Side-chain substitutions in a minibinder against a DUF6457 protein

The target was a DUF6457 domain-containing protein from Streptosporangiaceae.

Target sequence: MNVLEEWTERVCRELGIDPTQVDRTLVLDLTRDVAHGVARPAAPLTAYLLGLAQGAGTAGPDAAGRLSRMAKDWAAETAETVSAETPSAETPTTETPSDT

Starting minibinder sequence: SNSGSAAKLAGLYFLLAIKVFLEMNDDDDPDVKRVKKALDDLGIDIDDPESIADAAKNPDKISKLIKVFEDILDEDS

Predicted starting complex, target first:
Amino acid sequence: MNVLEEWTERVCRELGIDPTQVDRTLVLDLTRDVAHGVARPAAPLTAYLLGLAQGAGTAGPDAAGRLSRMAKDWAAETAETVSAETPSAETPTTETPSDT
Amino acid sequence: SNSGSAAKLAGLYFLLAIKVFLEMNDDDDPDVKRVKKALDDLGIDIDDPESIADAAKNPDKISKLIKVFEDILDEDS
Repeated sequence: MNVLEEWTERVCRELGIDPTQVDRTLVLDLTRDVAHGVARPAAPLTAYLLGLAQGAGTAGPDAAGRLSRMAKDWAAETAETVSAETPSAETPTTETPSDT
Repeated sequence: SNSGSAAKLAGLYFLLAIKVFLEMNDDDDPDVKRVKKALDDLGIDIDDPESIADAAKNPDKISKLIKVFEDILDEDS
């Protein structure tokens, strides 16, 4: 049992969360995959979103695994874009207003 | 009814991942120092379970930490 597991169990007890509902291994693996595939500061943000979705009951099965695969796909897409010509996609921005 | 529980789980996962982020990287890393300073400014002891439980229940602290990571991510882009 490592220190992180004991720490997590204590926090769960303080919060009234059943520690068996917290998949620490999946959260750690997700954090690594996002840090490697997207960006290091994105990893805690992604973990936050996972917890929100799981607590709201909207995450569905294997949500951490699906997010990890998305992070790896992101890395592949980023590497492909850097290697290939930049597509000249015009800005499909939040500013796609109806033309004034 | 259960919206409070969703926020607590989100906060727990976030703070757990922050703890891992700090452990995976060197203390000399500017991003690590910035995150440690933010935790200290918010009165969060990442190694104290009671402090973490308090932070996870505090939407203002969580929002401020989220902004710290968003700012780091934006600056690194």

Every structure and binding effect described here was predicted by computation, not measured.

1. The first trial made F14L + K19A in the starting design, the initial parent. In binder helix 1, F14 lay against target P44 and Y48, and K19 against target W7. Computed binding stayed about level, and the parent was kept. L14 reached both of the phenylalanine's partners, suggesting that an aromatic ring was dispensable there. A19 made no lasting contact, but binder L16 now met target W7.

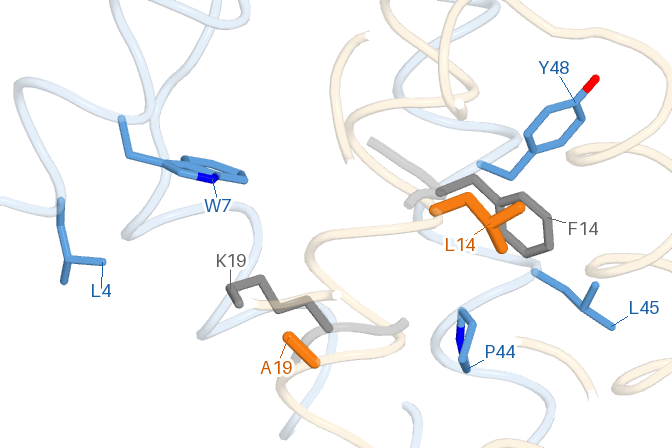
F14L + K19A beside target W7, P44 and Y48, with old side chains in gray, new ones in orange and target residues in blue. Only one of the repeated predictions is pictured each time, with dashes for its possible hydrogen bonds; the text follows the consensus of the predictions, so the two can differ.

2. F14N + L16Y + N25E changed the binder residues touching target P44 and Y48 (F14), touching target V27 (L16) and hydrogen-bonding to target R40 (N25). The variant scored below the parent. Y16 added target R24, E25 formed a salt bridge with target R40, and N14 hydrogen-bonded to the backbone of target P44. Placing a small polar group on that hydrophobic patch may have cost more than the new contacts repaid.

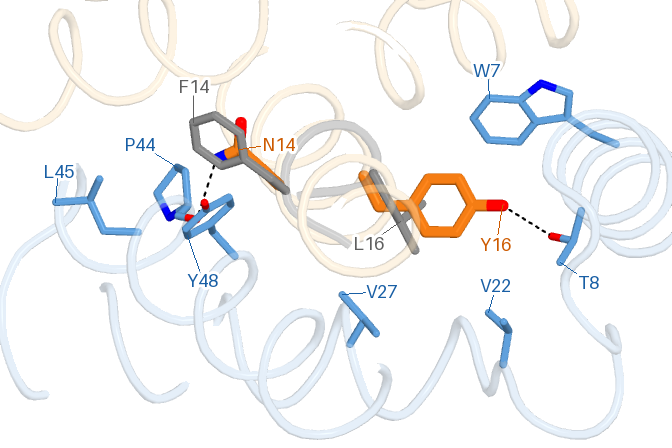
L16Y and F14N with target V27, P44 and Y48.

3. In V20P + I46L + S63A, the valine had rested on target L28 and T31, the isoleucine had grazed target W7, and the serine had no regular partner. Predicted binding was essentially unchanged, so the parent remained. P20 kept the valine's contacts, while binder L16 exchanged target V27 for W7 and R24. Proline usually disturbs a helix, and the contacts did not explain its tolerance here.

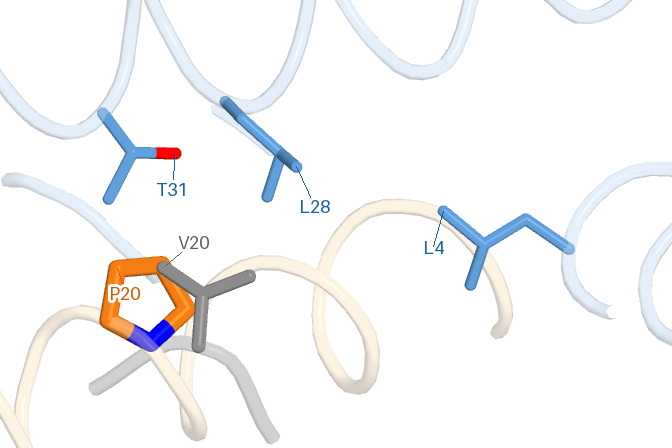
V20P next to target L4, L28 and T31.

4. Next came A6M + Y13M + F14I + I66Y. Binder A6 touched target G55 and A56, and Y13 sat among target V22, V27, A47, L50 and G51 while hydrogen-bonding to target Q54. Binder F14 and I66 shared target Y48, also meeting its neighbors P44 and L45, respectively. This design scored alongside the parent and was set aside. M13 lost target V22 and Q54, M6 gained target L52, and I14 and Y66 preserved the old contacts. Gains and losses may have cancelled.

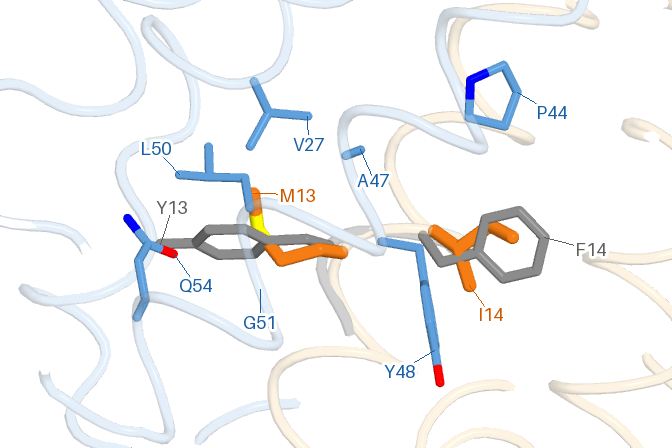
Y13M and F14I among target V27, P44, Y48, L50 and Q54.

5. I18R + F69Y altered two residues that converged on target P44, with F69 also covering target P41 and L45. Computed binding went down sharply. The binder could no longer be placed reliably, leaving no new contacts to interpret. A charge and a hydroxyl were plausibly costly to bury on this nonpolar surface, although their effects were not separated.

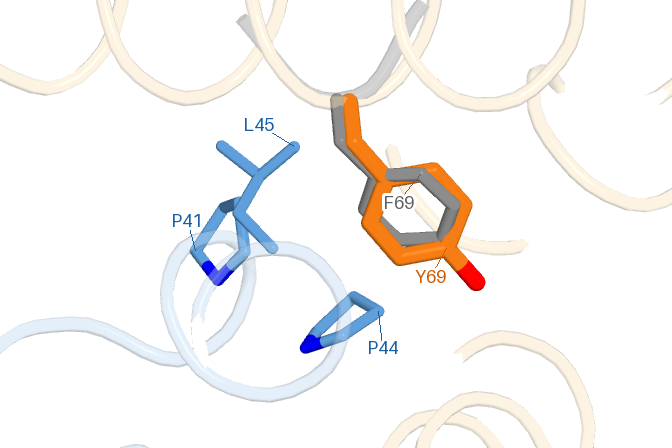
The F69Y site with target P41, P44 and L45.

6. D29E + F69M replaced an aspartate paired with target R40 and the phenylalanine over target P41, P44 and L45. The pair had little predicted effect on binding and was not adopted. E29 retained the salt bridge, and M69 covered the same patch. Conserving negative charge at one site and hydrophobic character at the other apparently sufficed.

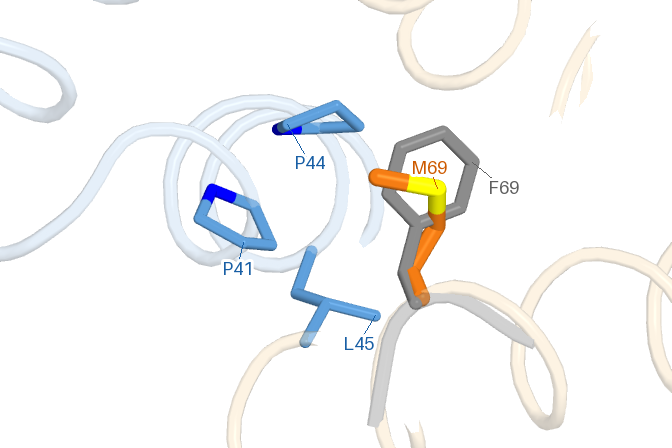
F69M against target P41, P44 and L45.

7. This trial combined L9Y + F14P + D29P + D31S. Binder L9 lay along target I17, G51, Q54 and G55, F14 met target P44 and Y48, and both aspartates paired with target R40. The combination was predicted to diminish binding. Y9 kept the leucine's partners, but P14 lost target P44 and both salt bridges disappeared. Those losses, perhaps with helix strain from P14, offered a likely explanation.

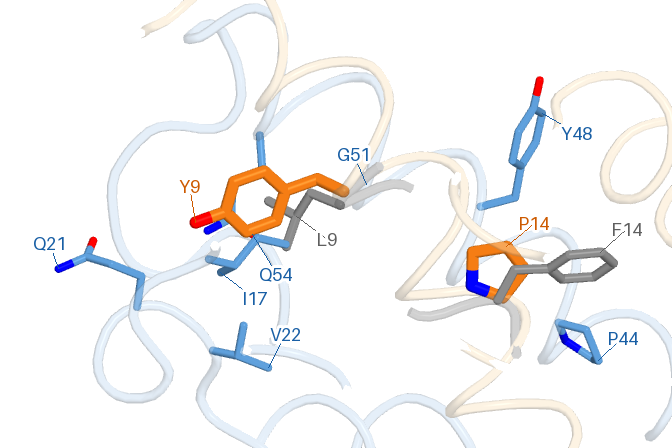
L9Y and F14P near target I17, P44, Y48 and Q54.

8. K8R + L9Y + I52V changed a lysine that skimmed target L15 and I17, the leucine along target I17, G51, Q54 and G55, and an isoleucine on target W7 and V11. Computed binding went up, and this design became the parent. R8 hydrogen-bonded to the backbone of target L15 and G16 and leaned on target I17, while binder S5 gained a hydrogen bond to the backbone of target G55. Y9 and V52 retained their predecessors' partners. Arginine can donate hydrogen bonds to several carbonyls at a helix end, a plausible benefit that this trial did not isolate.

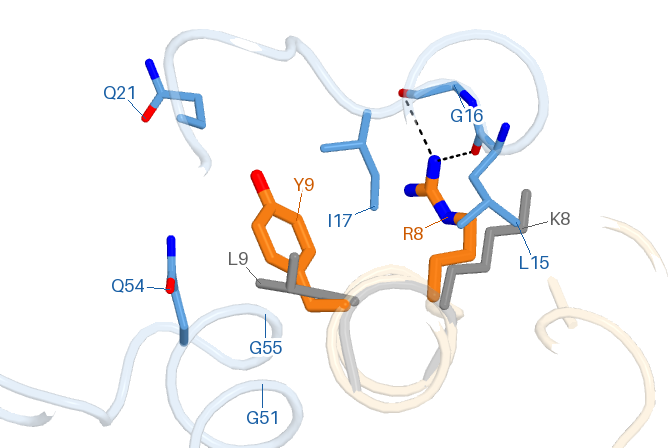
L9Y and K8R with target L15, G16, I17, Q54 and G55.

9. R8Y + I72M exchanged that arginine, bonded to target L15 and G16, and an isoleucine touching target P41. The result scored about even with the parent, which was retained. Y8 rested on target L15 without the hydrogen bonds, binder S5 lost its bond to target G55, and M72 still met target P41. The arginine's bonds thus seemed replaceable, possibly by aromatic packing.

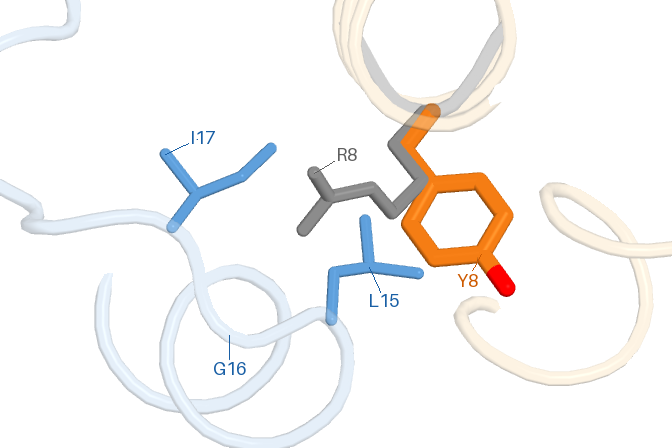
R8Y beside target L15, G16 and I17.

10. S5R + N25Y replaced two hydrogen-bonding residues, S5 at the backbone of target G55 and N25 at target R40. Together they were predicted to boost binding, and both were carried forward. R5 kept the backbone bond and also lay against the glycine, whereas Y25 stayed against target R40 without a hydrogen bond. Added surface contact from R5, or attraction between the tyrosine ring and the target's positive charge, could have accounted for the gain.

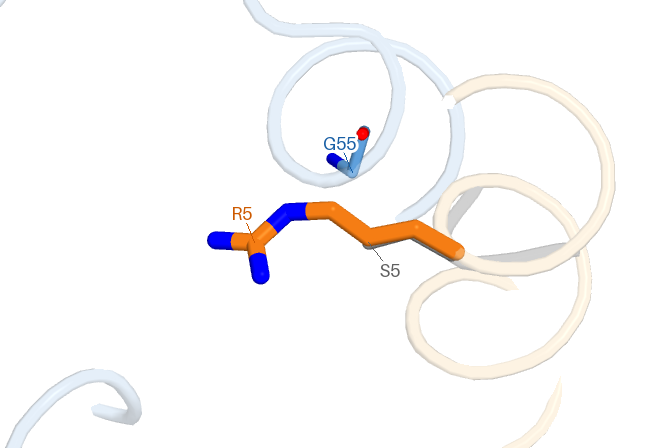
S5R next to target G55.

11. In Y13M + F21H + M24F + F69N, binder Y13 had occupied the pocket running from target V22 to Q54. F21 had touched target R40 and P44, M24 target R32 and H36, and F69 target P41, P44 and L45. Computed binding went down. On the target, M13 lost V22 and Q54, H21 lost P44, F24 traded H36 for T31, and N69 held only L45. Since Y13M had been tolerated in trial 4, uncovering the target prolines was a likelier cause, along with the lost salt bridge from binder D31.

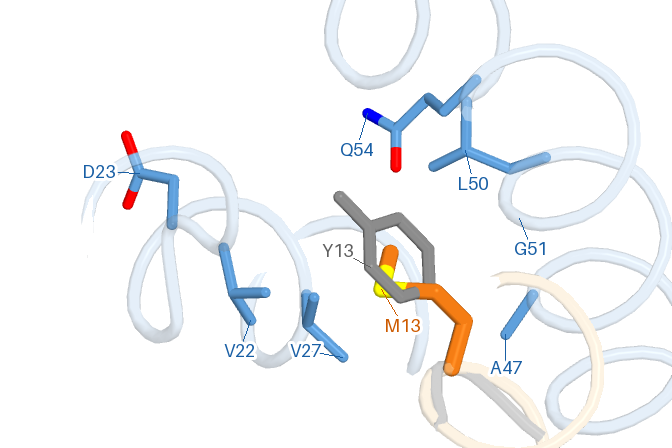
Y13M among target V22, V27, A47, L50 and Q54.

12. A7L + L16M + V20K + E70L followed. Binder A7 had no consistent contact, L16 met target L4, W7 and V27, V20 met target L28 and T31, and E70 met target L45. The variant scored above the parent and replaced it. M16 spanned target W7, V22, R24 and V27, L7 brushed target Y48 and L52, and K20 and L70 kept the existing partners. Flexible methionine may have fitted its site better, and leucine probably suited target L45 more than glutamate had, but the credit belonged to the whole set.

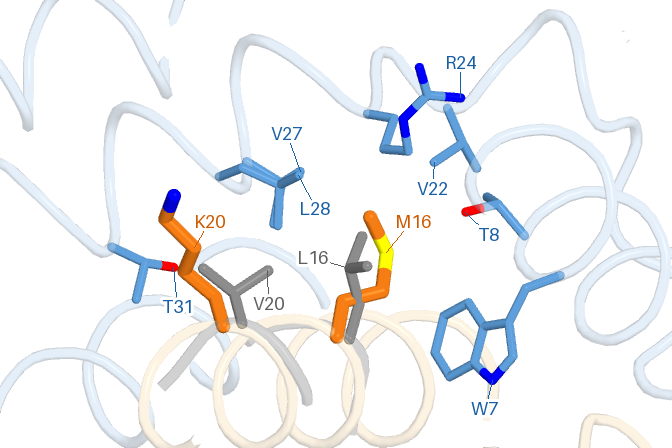
L16M and V20K with target W7, V22, R24, V27, L28 and T31.

13. F14R + F21G removed the rings lying on target P44 and Y48 and on target R40, respectively. The design scored far below the parent, and no dependable model of the complex emerged. R14 presumably brought charge onto a patch where leucine and isoleucine had been accepted. Glycine would also have removed packing and could have loosened helix 1.

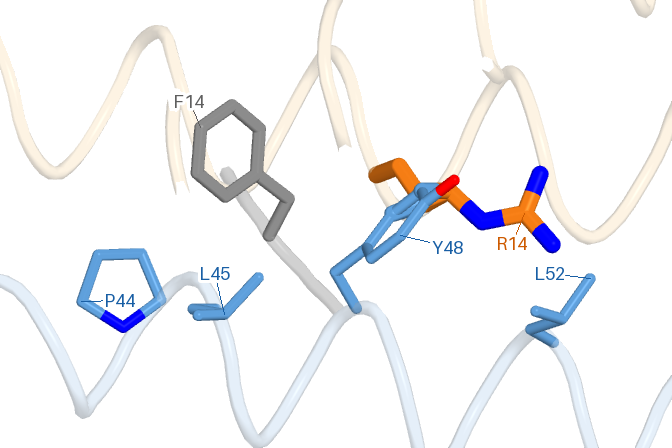
The F14R site with target P44, L45, Y48 and L52.

14. A10G + Y25N + I46L + I72L involved the residues touching target Y48 and L52 (A10), target R40 (Y25) and target P41 (I72), plus binder I46, whose backbone hydrogen-bonded to target W7. Computed binding held roughly steady, and the parent stood. G10 made only glancing contact, N25 regained its hydrogen bond, and both leucines preserved the earlier interactions. This suggested that tyrosine was not essential at position 25.

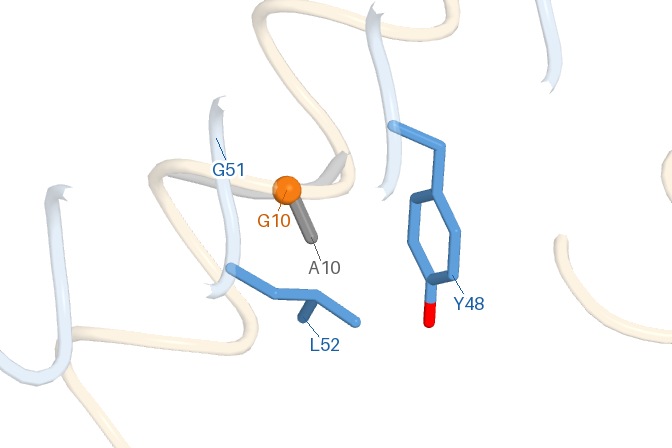
A10G facing target Y48, G51 and L52.

15. A10G + I18T + I46L + I72M revisited the residues at target Y48 and L52, W7 and P41, and included binder I18, which touched target P44. No appreciable change in binding was predicted, and none of the substitutions was kept. G10 and T18 scarcely reached the target, while L46 and M72 maintained their sites' contacts. Position 46 bonded through its backbone, which probably made the side-chain swap unimportant.

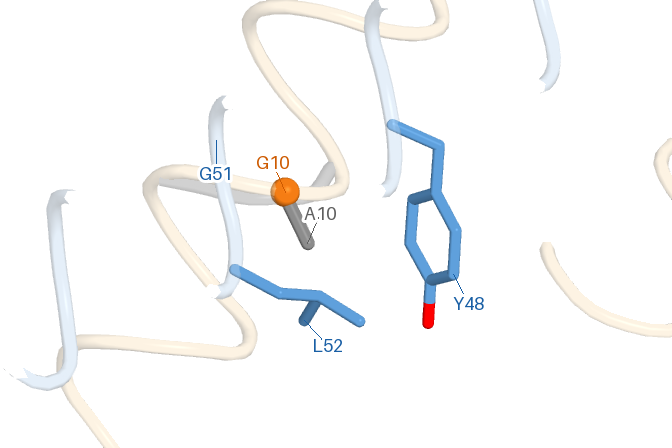
The A10G site beside target Y48, G51 and L52.

16. Y25F + A53M + K57L changed the tyrosine on target R40 and two helix 3 residues, A53 against target E14 and L15 and K57 against target L15. These substitutions were predicted to diminish binding greatly. All those contacts persisted, and F25 added target A35, so the contacts alone gave no explanation. One possibility was that methionine crowded a close approach between helices that alanine had allowed.

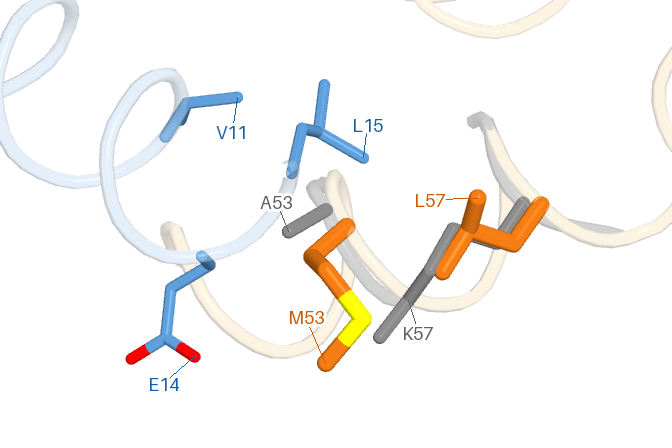
A53M and K57L against target V11, E14 and L15.

17. A10G + I18T shortened the residue on target Y48 and L52 and the one on target P44, with no accompanying substitutions. The design scored on a par with the parent, which stayed in place. Both new residues made only faint contact, and binder I66 picked up target L45, as in trial 15. The original contacts apparently contributed little or were readily compensated.

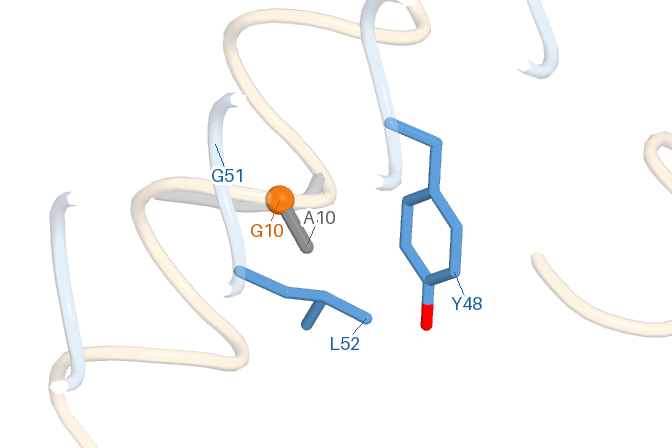
A10G near target Y48, G51 and L52.

18. In Y9L + M24F + A53I, binder Y9 had covered target I17, G51, Q54 and G55, M24 target R32 and H36, and A53 target E14 and L15. Computed binding went down steeply. L9 and binder R5 both lost target G55, F24 found no stable partner, and I53 traded target L15 for V11. Any of these could have mattered, though a second large drop with a bulkier residue 53 supported the idea of crowding.

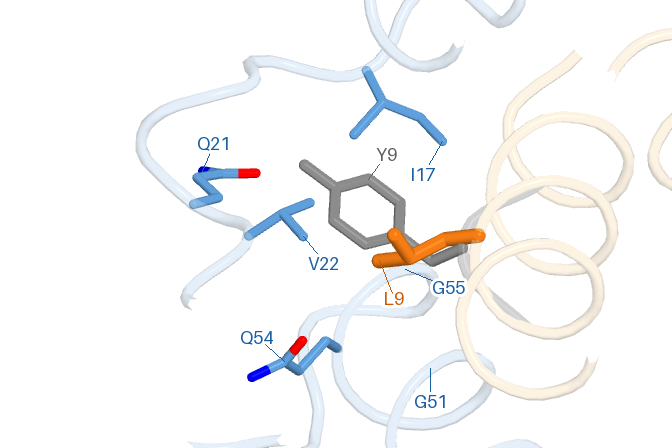
Y9L with target I17, G51, Q54 and G55.

19. F14Y + D29W + D48Y replaced the phenylalanine on target P44 and Y48, an aspartate paired with target R40, and an aspartate at the edge of target W7. The variant scored below the parent. Y14 kept its partners and the new binder Y48 remained peripheral. W29 lay against target R40, but the salt bridges from binder positions 29 and 31 were both gone. As in trial 7, lost charge pairing was a likely cause, and the hydroxyl of Y14 may have added a burial cost.

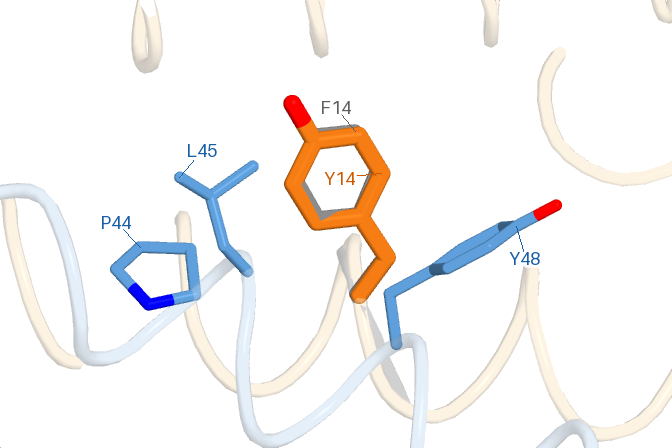
F14Y beside target P44, L45 and Y48.

The best design came from trial 12 and scored far above the starting design, with a confidently predicted interface. It carried S5R + A7L + K8R + L9Y + L16M + V20K + N25Y + I52V + E70L, accumulated in trials 8, 10 and 12.

Final sequence: SNSGRALRYAGLYFLMAIKKFLEMYDDDDPDVKRVKKALDDLGIDIDDPESVADAAKNPDKISKLIKVFLDILDEDS

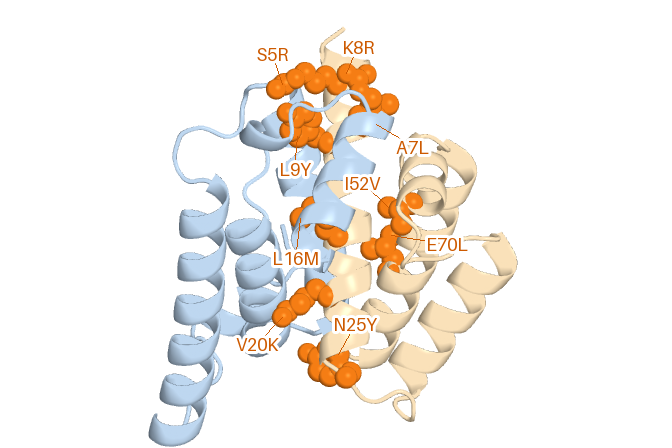
The whole final complex, with the target in pale blue, the binder in pale orange and side chains that differ from the start as orange spheres.

Overall, the predictions favored a binder whose first helix laid hydrophobic side chains along the target. Binder Y9 covered the surface around target G51 and G55, while L12, Y13 and M16 gathered around target V22. At the rim, binder R5 and R8 hydrogen-bonded to the target backbone, although tyrosine also served at position 8. Because the gains came in combinations, they supported these groups of residues more firmly than any single choice.

The target patch of P41, P44, L45 and Y48 was best matched by nonpolar binder residues: phenylalanine, leucine or isoleucine at 14, phenylalanine or methionine at 69, and leucine at 70. Target R40 was best served by acidic residues at binder positions 29 and 31, with F21 alongside, and target E14 and L15 by a small alanine at binder position 53. Binder positions 10, 46 and 72 accepted modest changes. The predictions disfavored combinations that put charged or polar groups at 14 or 69, placed arginine at 18, replaced F21 or M24, removed the salt bridges to target R40, or enlarged residue 53.